Scientist: The target is a putative glutaredoxin protein: MGIHVLVRTTPPCGYCVKTKALLDMKGLAYTTEDHETPERVEAFKNAGHRSFPRVFIDDELIGGFDELQAHLQDKSSGDDDF

The starting design is an antibody Fv, numbered sequentially along each chain: VH: QVQLQESGPGLVKPSETLSLTCTVSGFSVSRNNLHWVRQAPGKGLEWLGVITYSGKLYYNTPFTSRLTISVDTSKNQFSLKLSSVTAADTAVYYCAREGWMYLRHWGQGTLVTVSS VL: EIVLTQSPDFQSVTPKEKVTITCRASQSVDIYVHWYQQKPDQSPKLLIKHATTLESGIPSRFSGSGSGTDFTLTINSLEAEDAATYYCQQSVSGPWTFGQGTKLEIK

Here is the predicted structure of the unmutated complex.
């Protein structure tokens, strides 16, 4: 499973921090790409993205923090918790 | 498994509109950035444009007045229309799915010849 | 528009040799250079993404390097199946552009 996260640290991005924390807590390996430079900001906008973070899993855009959280819940839903 | 397949007429008359459809499987057209690229015989690759998952359209500069890219979510397809074609538009046309800033999945390509 | 210039345009190569292909951008493209292999009558195939990252399923004899304006694709021990045309591509700025291509033939 290849996880890649587009992030921004300036200005501070709370959902980026939450996303890294969630992945760390789940023990999942991931890479990040910080979008601070003019080139990276332009590429981000031209790809149609409007908010940070953007999470890719195996080259598919999952979305932001909420979408990742839901995705990881579905992956673990093999447990029958009633 | 991700697959893309181009379809449409292989012969188009000059001044008419070239129309192609890309049928996809293994992903949703509404959740992906989708590109068209062409290659004239014996020549290099030429990027035509993209429709983003958010609905934005970007066309290569020479094509801005002639090119339309659209999506049909009910059929899981996206399409290319290129109006007022000339012999210079003869090429193999590829549809492609973007990963993060690269084109990982490509259709097989379809040759379109513009001739009388 | 960002112009990508590849070198060489054409190279005839003996198997087992090291091959180096360069791609120079007319302005900075950061890490957003990708390399594709295209064999006759086939679609392009992604080899390297983001300048240096090897695509899954691509042999380790392929590698990429560079950032900014100068990029290199290396084949460390050429095999006969590597005869193809190679393209670099930038995606930092629209329109997306490709290099003119480098054709490798087996000698």
């Amino acid at each position: 499973m290849g996880i890649h996260v587009l992030v921004r640290t300036t200005p501070p991005c709370g959902y980026c921090v939450k996303t890294k924390a969630l992945l760390d807590m789940k023990g999942l390996a991931y890479t990040t790409e910080d979008h601070e430079t003019p080139e990276r900001v332009e590429a981000f906008k031209n790809a149609g993205h409007r908010s940070f973070p953007r999470v890719f899993i195996d080259d598919e855009l999952i979305g932001g923090f909420d979408e990742l959280q839901a995705h990881l819940q579905d992956k673990s839903s093999g447990d029958d918790d009633f | 498994q991700v697959q893309l397949q181009e379809s449409g007429p292989g012969l188009v008359k000059p001044s008419e509109t070239l129309s192609l459809t890309c049928t996809v499987s293994g992903f949703s057209v509404s959740r992906n950035n989708l590109h068209w690229v062409r290659q004239a015989p014996g020549k290099g690759l030429e990027w035509l444009g993209v429709i983003t998952y958010s609905g934005k359209l970007y066309y290569n500069t020479p094509f801005t007045s002639r090119l339309t890219i659209s999506v049909d979510t009910s059929k899981n397809q996206f399409s290319l229309k290129l109006s007022s074609v000339t012999a210079a538009d003869t090429a193999v046309y590829y549809c492609a799915r973007e990963g993060w800033m690269y084109l990982r999945h490509w259709g097989q390509g379809t040759l379109v010849t513009v001739s009388s | 528009e960002i112009v990508l210039t590849q070198s060489p345009d054409f190279q005839s190569v003996t198997p087992k040799e090291k091959v180096t292909i360069t791609c120079r951008a007319s302005q900075s493209v950061d890490i957003y250079v990708h390399w594709y292999q295209q064999k006759p009558d086939q679609s392009p195939k992604l080899l390297i993404k983001h300048a240096t990252t090897l695509e899954s399923g691509i042999p380790s004899r392929f590698s990429g390097s560079g950032s900014g304006t100068d990029f290199t694709l290396t084949i460390n021990s050429l095999e006969a199946e590597d005869a193809a045309t190679y393209y670099c591509q930038q995606s930092v700025s629209g329109p997306w552009t490709f290099g003119q291509g480098t054709k490798l033939e087996i000698k």

Where does it sit?

Colleague: Nothing here is measured, as all structures and effects on binding are a model's predictions. The Fv covers the target's helix from Glu39 to Ala47, the loop after it, and strand residues including His4, Leu6, Glu33 and Phe56. The heavy-chain loops also reach target Asp59, Glu60 and Leu61.

Scientist: What comes of lysine in place of light-chain Ser28 with leucine in place of light-chain Asp30, both in CDR-L1?

Colleague: That ranks far lower than the start. Ser28 only grazes target Glu39, but Asp30 forms a salt bridge with target Arg40, which leucine cannot do. That is a plausible cause, though the variant has no reliable predicted placement and the two mutations are not separated.

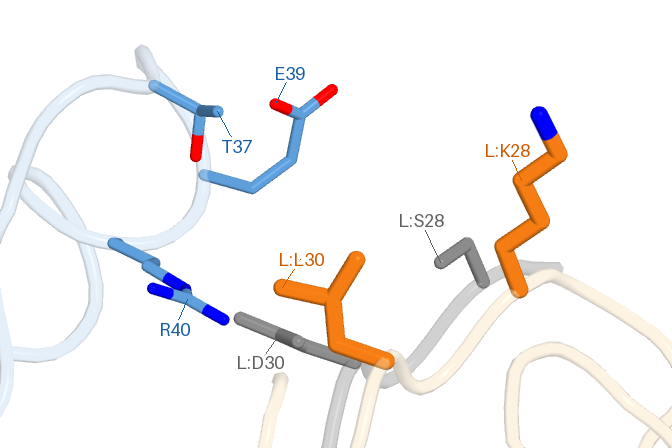
Leucine at light-chain 30 and lysine at 28 near target Thr37, Glu39 and Arg40, with old side chains gray, new ones orange and the target's blue. Only one of the repeated predictions is pictured each time, with dashes for its possible hydrogen bonds; the description keeps to bonds found in a majority of the models.

Scientist: And valine in place of heavy-chain Trp100 with serine in place of heavy-chain Arg104, in CDR-H3?

Colleague: The pair ranks far higher and is carried forward. Tryptophan spreads across target Leu6, His35, Ala47, His49 and Phe56 and hydrogen-bonds to Glu33, whereas valine sits compactly on His4, Leu6 and Phe56. Serine gives up a salt bridge to target Asp59, while heavy-chain Arg97 comes against Asp59 and heavy-chain Asn32 bonds to target Glu60. A less bulky loop may settle better, but this trial cannot divide the credit.

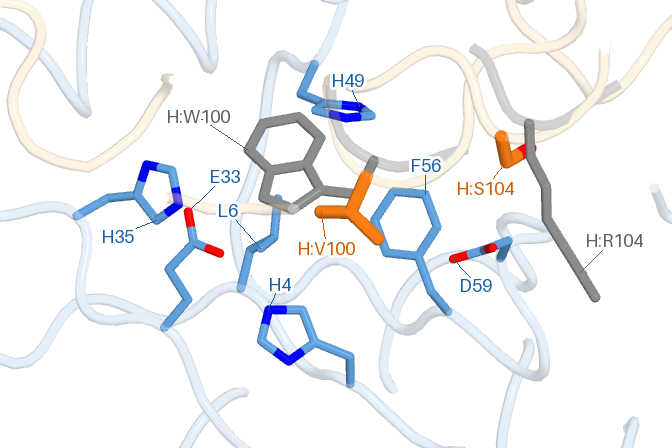
Valine at heavy-chain 100 and serine at 104, with target His4, Leu6, Phe56 and Asp59.

Scientist: What about tryptophan in place of heavy-chain Met101, next door?

Colleague: It ranks far worse than the best design so far. Methionine lies against target His35, Ala43, Phe44 and Ala47. Tryptophan keeps those, adds Leu6 and Glu33, and bonds to the Ala43 backbone, while heavy-chain Asn32 loses its bond to Glu60. The added contacts do not explain the drop; perhaps the double ring is too bulky.

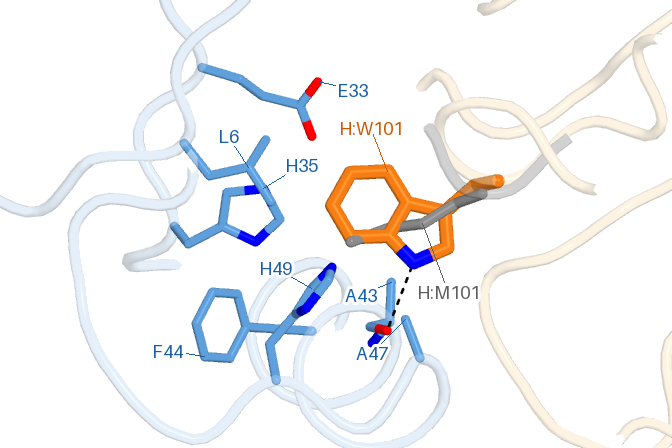
Tryptophan at heavy-chain 101 among target Glu33, His35, Ala43 and Phe44.

Scientist: How does methionine in place of heavy-chain Phe27 fare?

Colleague: The rank hardly moves, so phenylalanine stays. This CDR-H1 residue only brushes target Glu60, and methionine makes no lasting contact, which suggests a peripheral position.

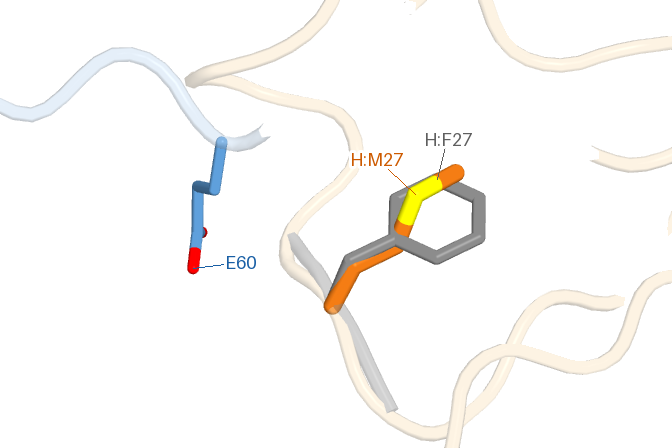
Methionine at heavy-chain 27, with target Glu60.

Scientist: Arginine in place of light-chain Val92, in CDR-L3?

Colleague: That mutation ranks far lower. Valine rests on target Glu39 and Glu42, and its backbone hydrogen-bonds to Asn46. Arginine gains a salt bridge to Glu42, but the backbone bond goes, as does heavy-chain packing on target Leu6 and Phe44. A close fit against the helix seems to matter more than the extra charge pair.

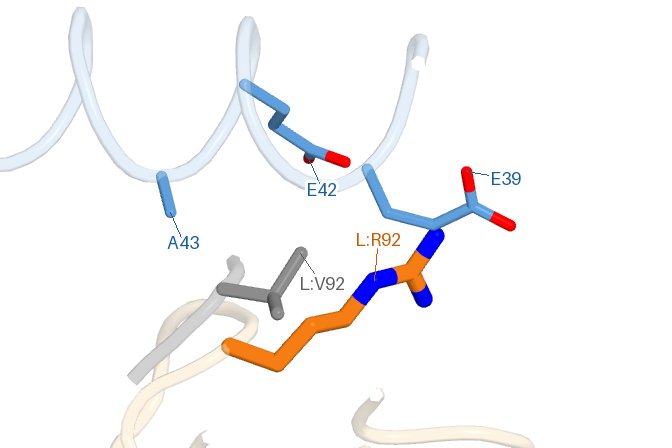
Arginine at light-chain 92 beside target Glu39, Glu42 and Ala43.

Scientist: What does glutamine in place of light-chain Asp30 do alone?

Colleague: It ranks far worse, and the model cannot place the Fv with confidence. Aspartate pairs with target Arg40 despite lying near the like-charged Glu39. Glutamine is polar but longer and neutral, so the short, negatively charged side chain is probably what counts.

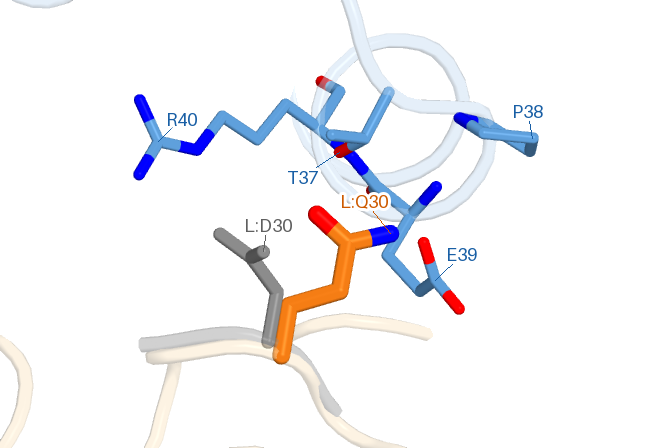
Glutamine at light-chain 30, laid onto the earlier design's pose, with target Thr37, Glu39 and Arg40.

Scientist: And valine in place of heavy-chain Tyr58, in CDR-H2?

Colleague: This ranks higher and becomes the best design so far. Tyrosine only skims target Lys45 and Asn46, and valine has no consistent contact. However, heavy-chain Ser54 and Lys56 gain hydrogen bonds to the backbones of target Gly48 and Lys45, respectively. Removing the ring may let those neighbours approach.

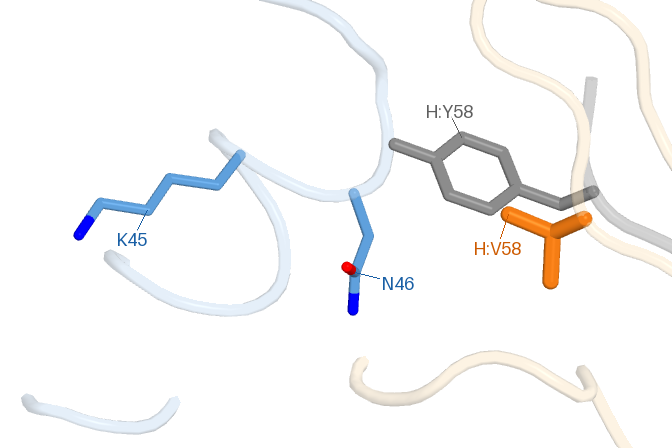
Valine at heavy-chain 58, with target Lys45 and Asn46.

Scientist: What of aspartate in place of heavy-chain Tyr53 with leucine in place of light-chain Asp30?

Colleague: Together they rank far lower, with no dependable structure for the complex. In CDR-H2, Tyr53 covers target Gly48, His49 and Leu61 and hydrogen-bonds to His49. Aspartate may suit that partly nonpolar patch poorly, but losing the salt bridge to target Arg40 could be enough by itself.

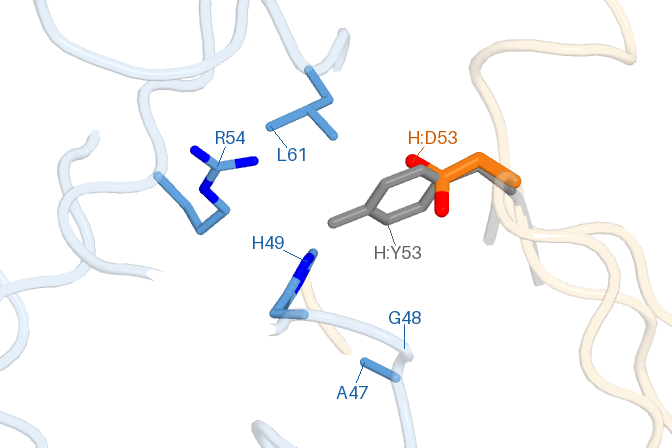
Aspartate at heavy-chain 53, laid onto the earlier design's pose, with target Gly48, His49 and Leu61.

Scientist: Threonine in place of heavy-chain Gly99 with serine in place of light-chain Asp30?

Colleague: This pair also ranks far worse, and its placement is uncertain. Gly99, in CDR-H3, lies just within reach of target Phe56 and Asp59, where a branched side chain might crowd the loop. Serine again removes the charge facing target Arg40, so threonine's own effect is unknown.

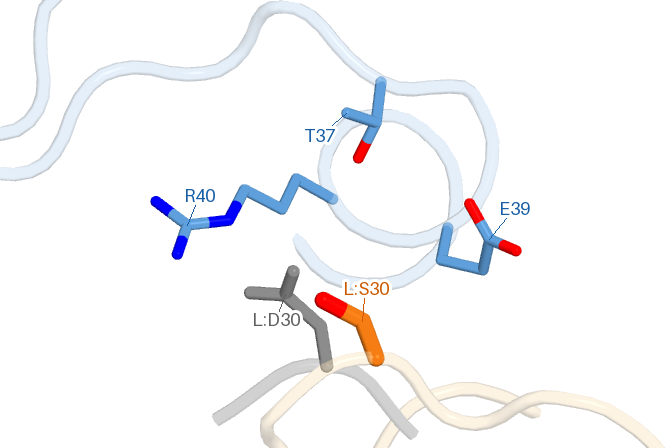
Serine at light-chain 30 near target Thr37, Glu39 and Arg40.

Scientist: What happens with tryptophan back in place of heavy-chain Val100?

Colleague: The design ranks far lower. Tryptophan keeps valine's contacts with target His4 and Phe56, reaches Leu6, His35, Ala47 and His49, and bonds to Glu33. Yet heavy-chain Met101 loses target Phe44 and Ala47, as though the ring displaces its neighbour. With position 100 isolated, the smaller residue is favored.

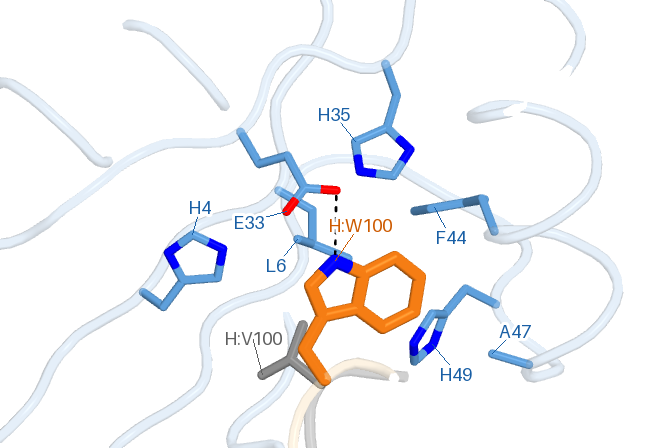
Tryptophan at heavy-chain 100 among target His4, Leu6, Glu33, His35 and Ala47.

Scientist: And tryptophan in place of heavy-chain Tyr53?

Colleague: It ranks worse. The new ring touches the same target residues and still bonds to His49, but heavy-chain Ser54 loses its bond to the target's Gly48 backbone. The extra bulk may nudge the loop out of position.

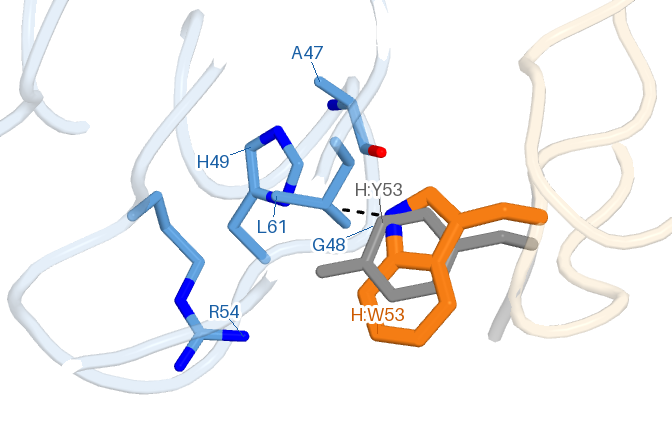
Tryptophan at heavy-chain 53 against target Gly48, His49 and Leu61.

Scientist: How about asparagine in place of heavy-chain Ser54?

Colleague: It ranks about level, and serine stays. Asparagine keeps the hydrogen bond to the backbone of target Gly48 and adds some packing there, to no evident benefit.

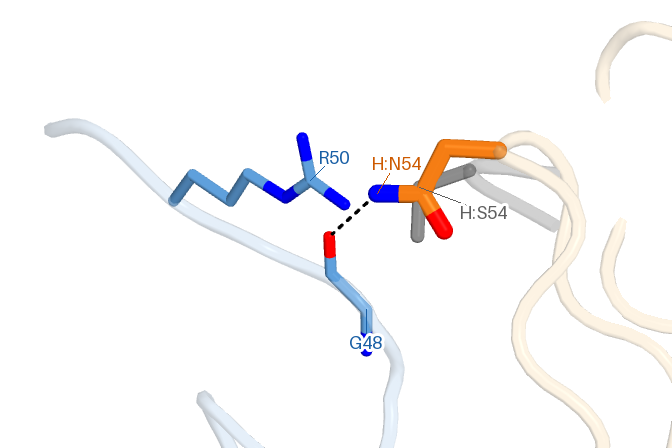
Asparagine at heavy-chain 54, with target Gly48 and Arg50.

Scientist: Threonine in place of heavy-chain Tyr53?

Colleague: The rank is much the same, so tyrosine remains. Threonine keeps target Leu61 but loses Gly48 and His49. Meanwhile heavy-chain Arg31 and Asn32 gain bonds to the backbones of target Leu61 and Asp59, which may compensate. An aromatic ring appears optional here.

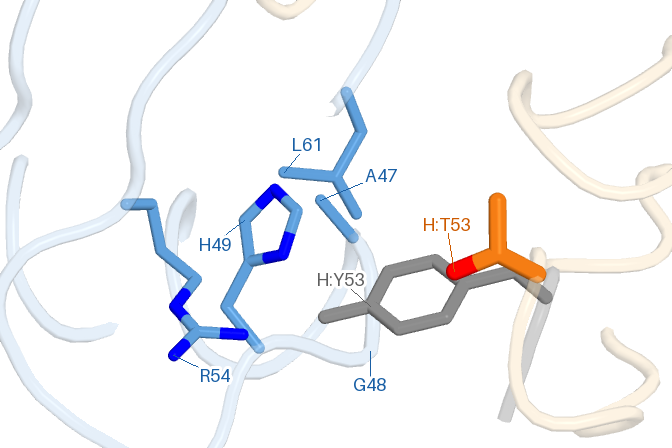
Threonine at heavy-chain 53, with target Gly48, His49 and Leu61.

Scientist: What about tyrosine in place of heavy-chain Met101?

Colleague: That ranks better and is carried forward. Tyrosine retains the packing on target Ala43, Phe44 and Ala47, extends to Glu33 and His35, and hydrogen-bonds to His35. Heavy-chain Val100 also regains target Leu6, and light-chain His50 bonds to target Glu33. A single ring with a polar tip seems to suit this partly nonpolar, partly polar pocket, where tryptophan may be too wide.

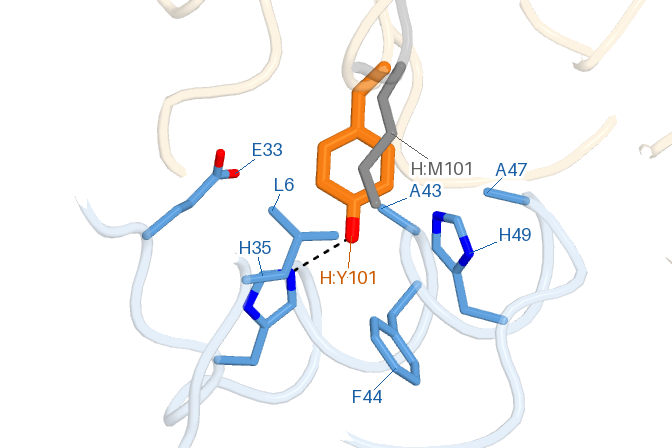
Tyrosine at heavy-chain 101 among target Glu33, His35, Ala43, Phe44 and Ala47.

Scientist: And leucine in place of light-chain Tyr32, in CDR-L1?

Colleague: It ranks about even with the best design so far and is not kept. Leucine still touches target Arg40 but gives up Ala43 and the hydrogen bond to Glu33, so those contacts look dispensable in this design.

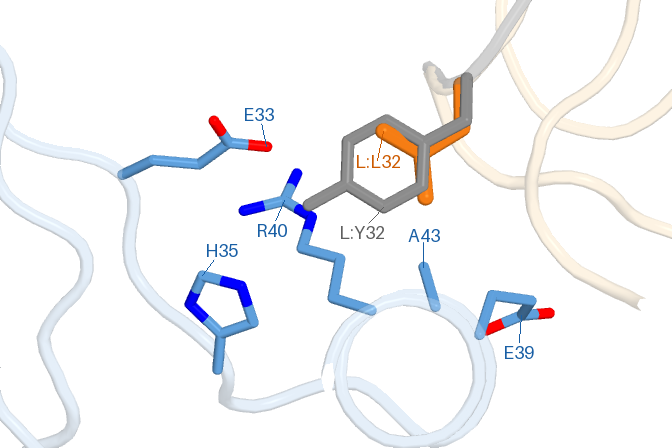
Leucine at light-chain 32, with target Glu33, Arg40 and Ala43.

Scientist: Methionine in place of heavy-chain Arg31, in CDR-H1?

Colleague: There is no real change in rank, and arginine stays. A salt bridge to target Glu60 gives way to packing on Glu60 and Leu61, apparently an even trade.

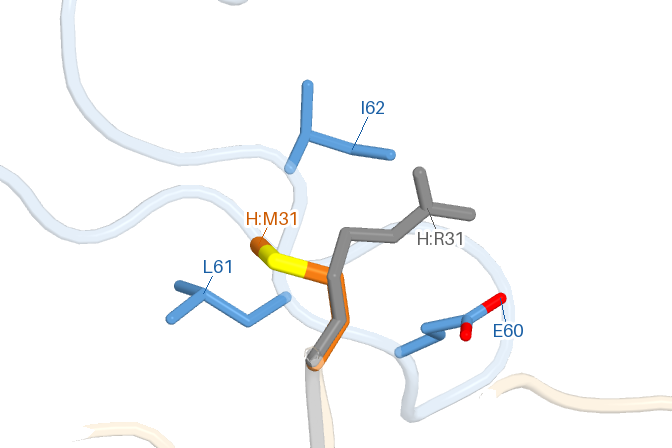
Methionine at heavy-chain 31 beside target Glu60 and Leu61.

Scientist: What does threonine in place of heavy-chain Ser54 do?

Colleague: It ranks about the same, leaving serine in place. Threonine keeps the bond to target Gly48 and adds contact with Arg50, while heavy-chain Tyr53 slips off Gly48. Serine, asparagine and threonine all supply that bond, which may be why they rank alike.

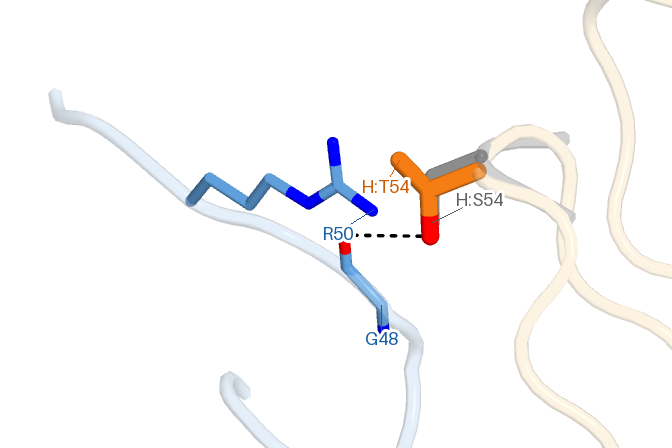
Threonine at heavy-chain 54, with target Gly48 and Arg50.

Scientist: And lysine in place of heavy-chain Arg31?

Colleague: The rank holds roughly steady, and the mutation is not kept. Lysine touches target Glu60 without forming the salt bridge, again suggesting that this pairing is replaceable.

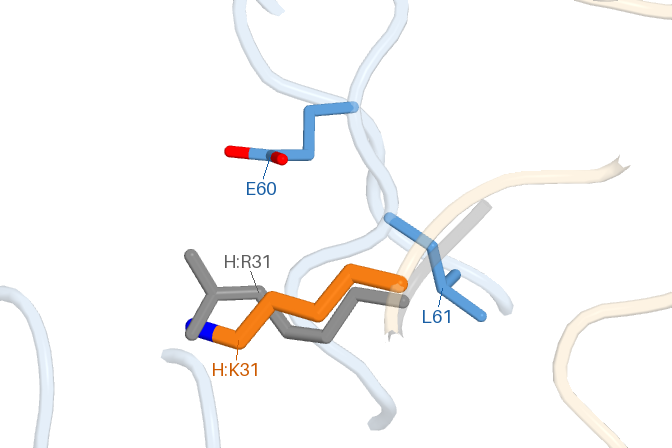
Lysine at heavy-chain 31, with target Glu60 and Leu61.

Scientist: Which design ranks highest overall?

Colleague: The one with heavy-chain Val58, Val100, Tyr101 and Ser104 and an unchanged light chain: VH: QVQLQESGPGLVKPSETLSLTCTVSGFSVSRNNLHWVRQAPGKGLEWLGVITYSGKLVYNTPFTSRLTISVDTSKNQFSLKLSSVTAADTAVYYCAREGVYYLSHWGQGTLVTVSS VL: EIVLTQSPDFQSVTPKEKVTITCRASQSVDIYVHWYQQKPDQSPKLLIKHATTLESGIPSRFSGSGSGTDFTLTINSLEAEDAATYYCQQSVSGPWTFGQGTKLEIK

It ranks far higher than the start, and its interface is predicted with confidence.

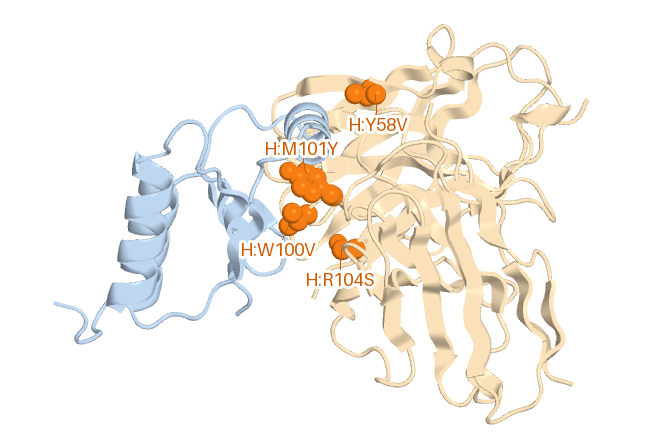
The whole final complex, with the target pale blue, the binder pale orange and side chains that differ from the start as orange spheres.

Scientist: So what does this target want from a binder?

Colleague: At the centre, the predictions favor a compact nonpolar residue at heavy-chain 100, over target His4, Leu6 and Phe56, beside a tyrosine at heavy-chain 101 that lies on the helix and bonds to His35. They favor aspartate at light-chain 30, facing target Arg40, since every variant lacking it ranks far lower, and valine over arginine at light-chain 92. In CDR-H2, they favor a small hydrogen-bonding residue at heavy-chain 54 for the target's Gly48 backbone, and valine over tyrosine at 58. Heavy-chain 27 and 31 and light-chain 32 tolerate the replacements tried, and heavy-chain 53 accepts tyrosine or threonine.

They disfavor removing the charge opposite target Arg40 and putting tryptophan at heavy-chain 53, 100 or 101. On this surface, a larger side chain can touch more of the target and still weaken predicted binding.